Nanobody mutations against a Macrococcus YpoC family protein

A lone arginine stands at one end of a mostly helical site on the YpoC family protein from Macrococcus, a surface otherwise rich in glutamates and hydrophobic side chains. All structures and binding outcomes described here were computed, and none was measured.

Target sequence: MNTRVKELEQILDVYSSERMLNSNEAKQLLDEYYHYILHLMNELNGVSHEKQVSSFTIKPLNYDERIQYINERKYHFMGYQQMKTMINELNKLIAVQHIKKKRQQ

Starting nanobody (VHH) sequence: QVQLVESGGGLVQPGGSLRLSCVDSRSILSKNIANWYRQAPGKERELVAALLISGREAYADSVKGRFTISRDNAKNTVYLQMRDLKPEDTAVYYCNLFSLRPGADSPWGQGTQVTVSS

Folding the sequences together gives this model.
């Protein structure tokens, strides 16, 4: 996970505990955090950020339902917690994919 | 080039107080989230206080009620007032200005040591 996203999570965790996720600054940080999910999905599926895809082939369990849940609650504690869980799962899936790629080379 | 310089660290007895300062030479303080982090030996760096652009304050549970973050925009300075210090507060303290724009600089200071003797 890159350095900026780690710092973003640290700030958002404190904002969440202080019940500040609905502030203007927090909303901007939450939007960035959400877009990071899409970035990881592109990486997992081998798609550049400039390429449009109608659906992803490789997904976390229940991804479509979980993304809808997140979008409905993006600026709320429950939506933020789901984003954290999703990013953690995506990082694990990407790591497994990189191991498989090295074995095929 | 952004430069942040922390000062005010030192050795203090438990229950004591210190005030840390962070001087922002580029005068970008009012446009960024101002943060104080700390890192104890063998631990990950943790956020202890944040000052939003709006001026609202946020604190980690471990320091809430004991630490106060503030700023003086005329002096380009962020402060961390630490009271009722405990041995577990011993760490290097870093200030950081976090940009809301992902591509912009989010500079860090070099750190100042705080030691609370048992």
């Amino acid at each position: 996970m890159n350095t900026r996203v780690k710092e973003l999570e640290q700030i958002l965790d404190v904002y969440s505990s202080e019940r500040m996720l609905n502030s203007n600054e927090a909303k901007q940080l939450l939007d960035e955090y959400y877009h990071y999910i899409l970035h990881l999905m592109n990486e997992l599926n081998g798609v550049s950020h400039e390429k449009q895809v109608s659906s992803f082939t490789i997904k976390p369990l229940n991804y479509d339902e979980r993304i809808q849940y997140i979008n409905e609650r993006k600026y709320h504690f429950m939506g933020y917690q789901q984003m954290k869980t999703m990013i953690n799962e995506l990082n694990k899936l990407i790591a497994v994919q990189h191991i498989k790629k090295k074995r095929q080379q | 080039q952004v430069q942040l310089v922390e000062s005010g660290g030192g050795l203090v007895q438990p229950g004591g107080s210190l005030r840390l300062s962070c001087v922002d030479s580029r005068s970008i303080l009012s446009k960024n989230i101002a943060n104080w982090y700390r890192q104890a030996p063998g631990k990950e760096r943790e956020l202890v206080a944040a000052l939003l652009i709006s001026g609202r304050e946020a604190y980690a549970d471990s320091v809430k009620g004991r630490f106060t973050i503030s700023r003086d925009n005329a002096k380009n300075t962020v402060y961390l007032q630490m009271r009722d210090l405990k041995p577990e507060d011993t760490a290097v303290y870093y200030c950081n200005l976090f940009s809301l724009r992902p591509g912009a600089d989010s500079p860090w200071g070099q750190g100042t040591q705080v030691t609370v003797s048992s």

Residues are numbered sequentially along each chain, not by an antibody scheme. In the starting model, the binder's CDR3 lay against target R4, with F98 also touching target E7, L8, I11 and L29. CDR2 met target Y15, E18, M20 and E25, while the framework reached target E7, Q10, I11, V14 and E18. Each variant was made from the current lead and compared with it.

The first variant, L52F/I53M/P102F, was predicted to bind far more weakly than the starting design. In CDR2, L52 had rested against target Y15, M20 and E25, and the backbone of I53 had hydrogen-bonded to E25. In CDR3, P102 had touched target R4 and E32. The variant could not be placed reliably, perhaps because the aromatic rings needed too much room.

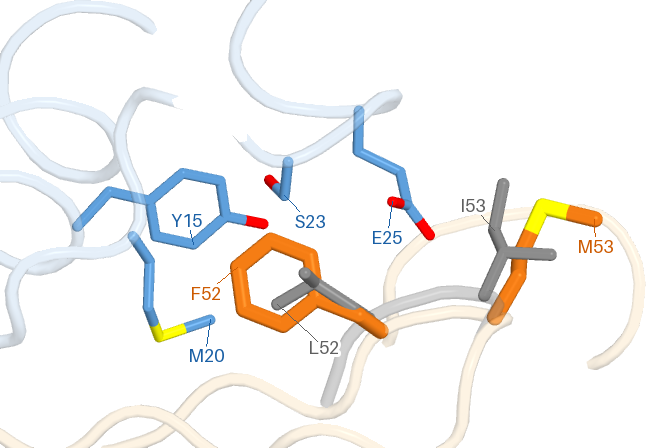
L52F and I53M overlaid on the earlier pose near target Y15, M20, S23 and E25, with old side chains gray, new ones orange and target residues blue. In every panel, a dashed line is a polar contact in that particular model; the description keeps to bonds found in a majority of the models.

E57P, in CDR2, was predicted to be beneficial and became the current lead. Glutamate and proline both only grazed target M20, so direct contacts did not explain the gain. Proline may have steadied the loop.

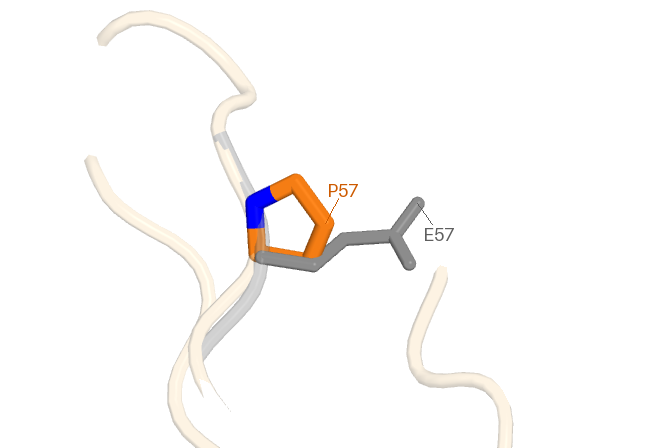
E57P, with no target residue near enough to draw.

Changing the same position again, with P57I, was inferior by the score. Isoleucine only brushed target E18. CDR3 gained backbone hydrogen bonds to target R4 and E32, but binder L52 and I53 lost contacts with target E25. Since isoleucine is also uncharged, proline's advantage over it may lie in backbone shape.

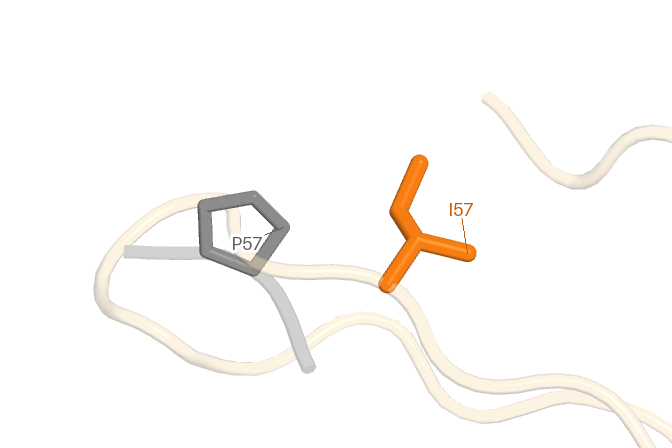
P57I, with no target residue within drawing range.

L52V/P57Q/L100F was predicted to be strongly deleterious. It shortened the CDR2 leucine lying against target Y15, M20 and E25, removed the new proline, and enlarged the CDR3 leucine beside target L29. No dependable pose emerged, and the loss could not be assigned to any one mutation.

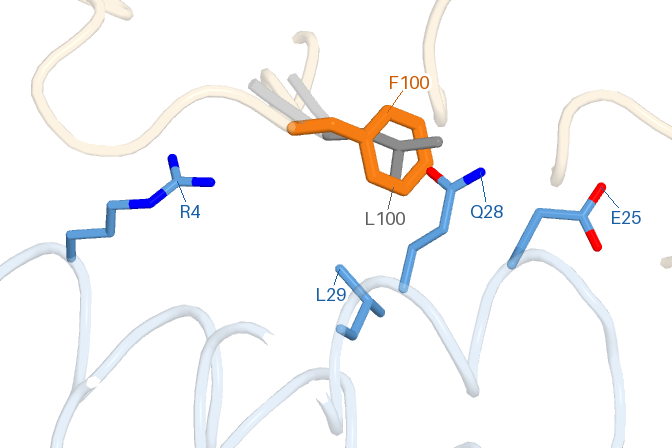
L100F beside target R4, E25, Q28 and L29.

For Y59F/S99A/L100I, the prediction was weaker binding. In CDR2, Y59 had made a backbone hydrogen bond to target E18, whereas F59 held no stable contact. In CDR3, A99 kept the backbone bond to target R4, and I100 added another while touching target Q28 and L29. These gains apparently did not offset the losses, which included framework contacts with target Q10 and I11.

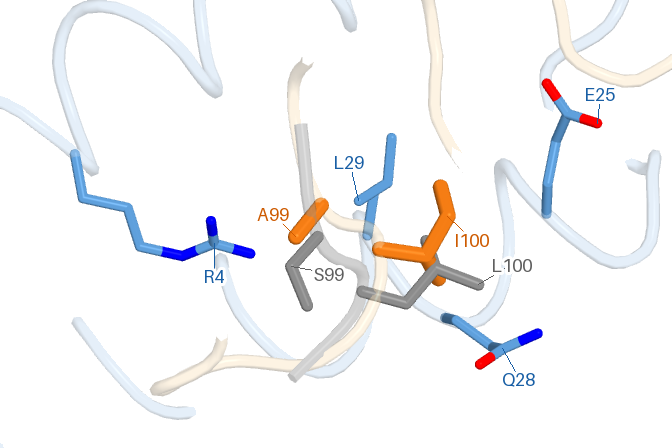
L100I and S99A with target R4, E25, Q28 and L29.

N35W/A58S/R101W was far inferior by the score. In CDR1, N35 had scarcely reached target I11, while W35 lay against E7, Q10 and I11. In CDR2, S58 hydrogen-bonded to target E18 but gave up alanine's packing against Y15 and M20. W101 in CDR3 stayed peripheral. Framework contacts with target K6 and Q10 were lost, suggesting that the binder had shifted.

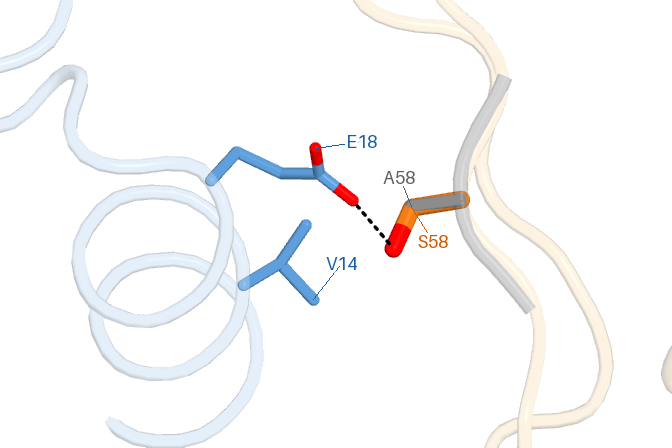
A58S near target V14 and E18, with the old binder overlaid on the new pose.

Much weaker binding was predicted for S54R/R56Y/F98I. In CDR2, S54 had made a backbone hydrogen bond to target E25, and R56 had leaned on target M20. In CDR3, F98 had sat among target R4, E7, L8 and I11. A branched isoleucine may replace a flat ring poorly, but without a trustworthy pose the cause remained open.

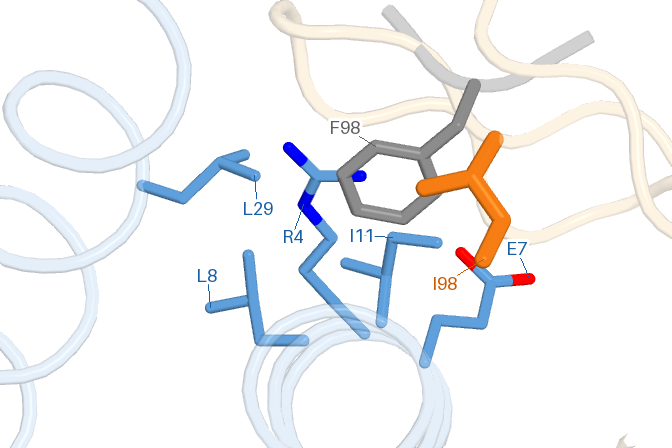
F98I among target R4, E7, L8, I11 and L29.

The CDR2 mutation A50I was predicted to be deleterious. Alanine had only skimmed target Y15, whereas isoleucine packed against target I11 and V14. However, binder Y37 and R45 lost contacts with target Q10, and binder E44 lost a salt bridge to target K6. The extra bulk may have propped the framework away from the helix.

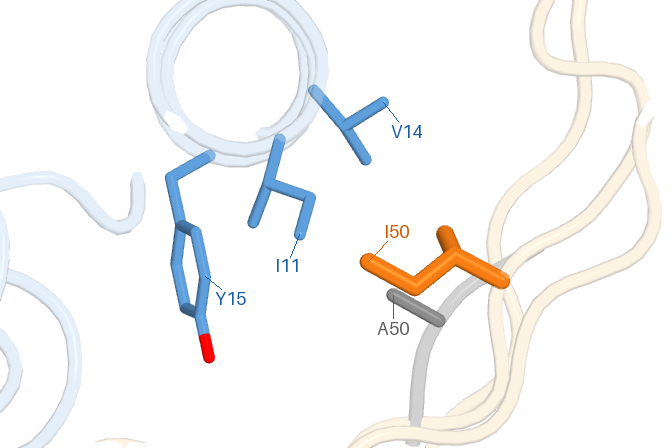
A50I beside target I11, V14 and Y15.

I53P was predicted to bind more tightly and joined E57P in the current lead. This CDR2 position exchanged a backbone hydrogen bond to target E25 for packing against it, consistent with proline's lack of an amide hydrogen. Binder I33 gained contacts with target I11 and L29, and binder A50 a backbone bond to target Y15, although some packing against Q10 and M20 disappeared. A stiffer loop may have seated the binder better.

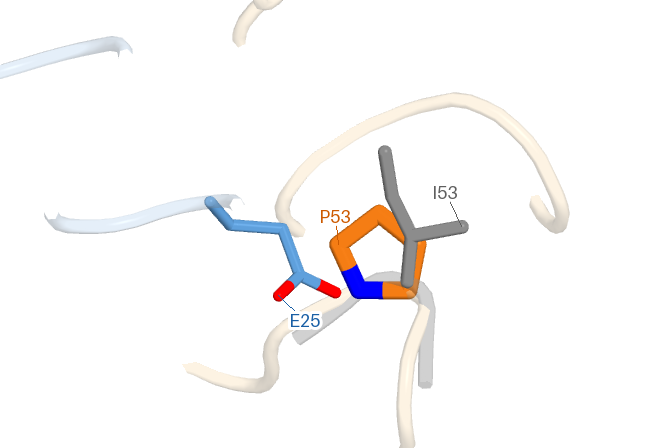
I53P next to target E25.

S54L/Y59G/P102D was markedly inferior by the score. Binder S54 had hydrogen-bonded to target E25 through both backbone and side chain, binder Y59 had bonded to target E18, and binder P102 had touched target E32. The variant had no reliable pose. Losing the serine hydroxyl, loosening CDR2 with glycine and placing an acid near E32 were all plausible causes.

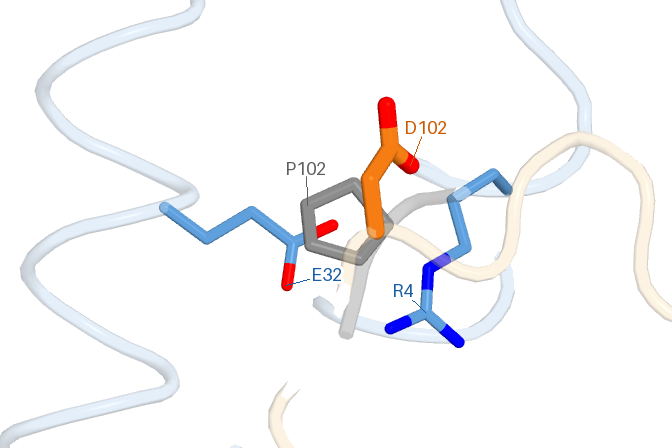
P102D with target R4 and E32.

On its own, F98L was predicted to weaken binding greatly. Leucine kept this CDR3 position in contact with target E7, I11 and L29 but no longer reached R4 or L8. CDR2 also lost backbone bonds to target Y15 and E25. Hydrophobic character alone seemed insufficient without the ring's reach and shape.

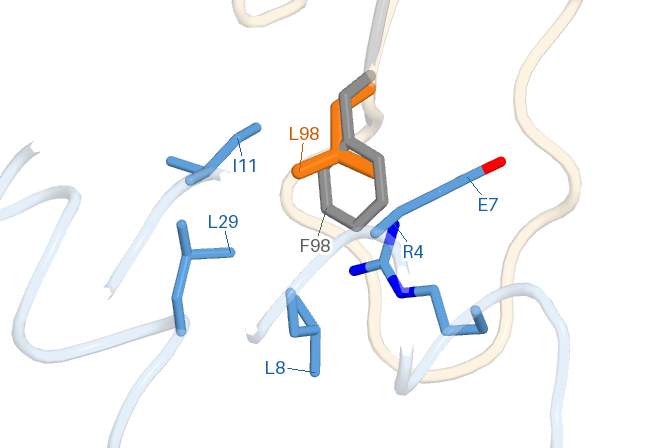
F98L among target R4, E7, L8, I11 and L29.

L52H/S99N/R101D was superior by the score, and all three mutations were carried forward. In CDR2, H52 kept leucine's contact with target E25 but not Y15, while binder S54 and R56 gained packing against E25. In CDR3, N99 retained the backbone bond to target R4, and D101, like the arginine before it, hardly touched R4. A polar residue by E25 and less positive charge near R4 may have helped, but no mutation was tested alone.

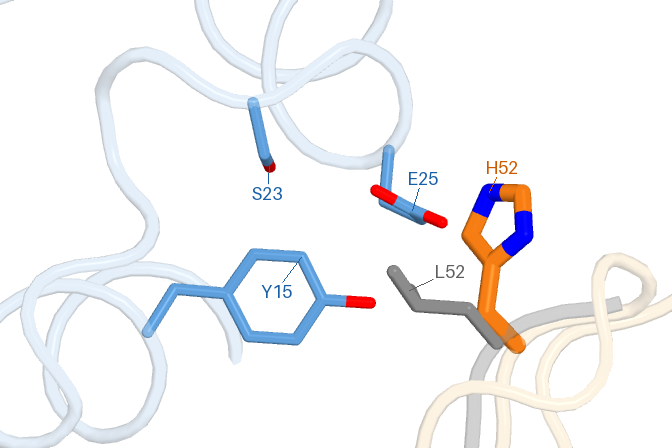
L52H near target Y15, S23 and E25.

F98S was predicted to be highly deleterious. The binder's phenylalanine had packed against target R4, E7, L8 and I11, and with serine no convincing pose was found. A small polar side chain probably left that patch uncovered.

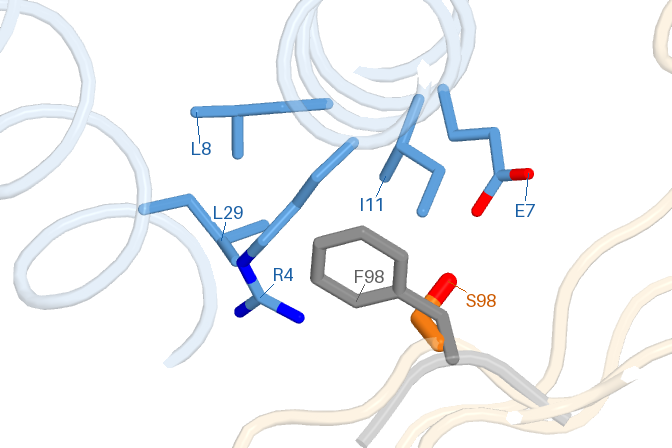
F98S overlaid on the earlier pose, with target R4, E7, L8, I11 and L29.

The variant I33D/F98W/D101K was predicted to bind far more weakly. It put a charge where CDR1 had touched target I11 and L29, enlarged the ring that had met target R4, E7, L8 and I11, and restored a positive charge near R4. The complex could not be modelled with confidence, and tryptophan's own effect remained unknown.

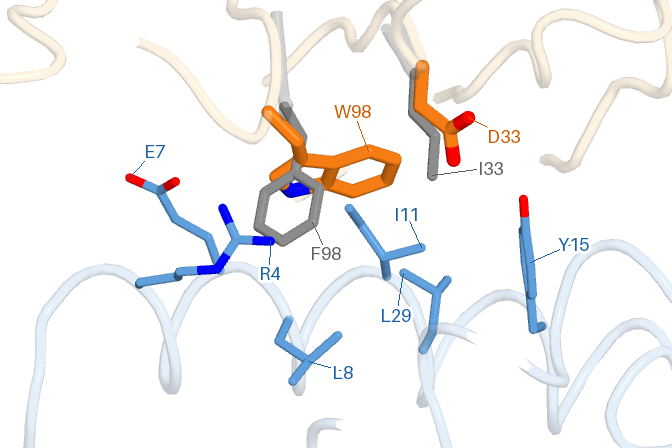
F98W and I33D overlaid on the earlier pose, with target R4, E7, L8, I11, Y15 and L29.

H52R was inferior to the current lead by the score. Histidine had touched only target E25, whereas arginine also reached Y15 and M20 and hydrogen-bonded to S23. Meanwhile, binder S54 lost its hydrogen bond and packing with target E25, and binder I33 left target L29. The longer side chain may have made its contacts at their expense.

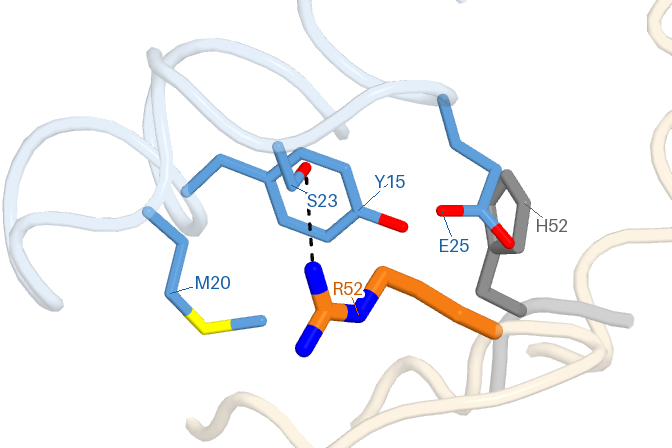
H52R with target Y15, M20, S23 and E25.

With P102V, predicted binding was much weaker. The CDR3 proline had rested against target R4 and E32, and the valine variant gave no credible pose. Because the two residues are similar in size, proline's constraint on the backbone was probably what mattered.

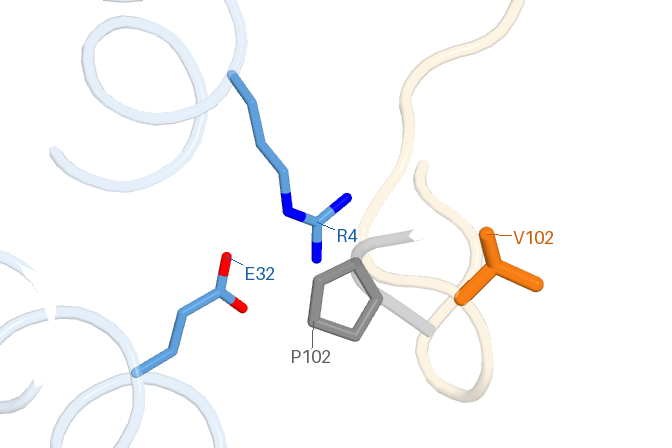
P102V overlaid on the earlier pose, with target R4 and E32.

The best design overall carried L52H/I53P/E57P/S99N/R101D. It had a confidently modelled interface and was predicted to bind far more tightly than the starting nanobody.

Final sequence: QVQLVESGGGLVQPGGSLRLSCVDSRSILSKNIANWYRQAPGKERELVAALHPSGRPAYADSVKGRFTISRDNAKNTVYLQMRDLKPEDTAVYYCNLFNLDPGADSPWGQGTQVTVSS

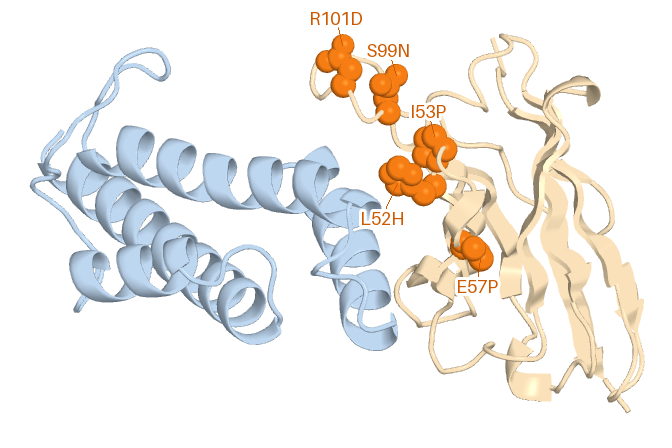
The final complex, with the target pale blue, the binder pale orange and side chains changed from the start as orange spheres.

Against this target, the predictions favored phenylalanine at binder position 98, covering target R4, E7, L8 and I11, and proline at 102, against target R4 and E32. In CDR2 they favored prolines at 53 and 57 and a small residue at 50. The best model surrounded target E25 with polar binder side chains: H52 packed against it, S54 gave a hydrogen bond and R56 formed a salt bridge. It also kept the binder's hydrophobic I33 and L47 on target I11, and framework bonds from R45, K64 and W108 to target Q10, E18 and E7, respectively.

The predictions disfavored smaller side chains at binder position 98 and replacement of the prolines at 57 and 102. They also disfavored isoleucine at 50 and arginine at 52, where new local contacts came with losses elsewhere in the interface.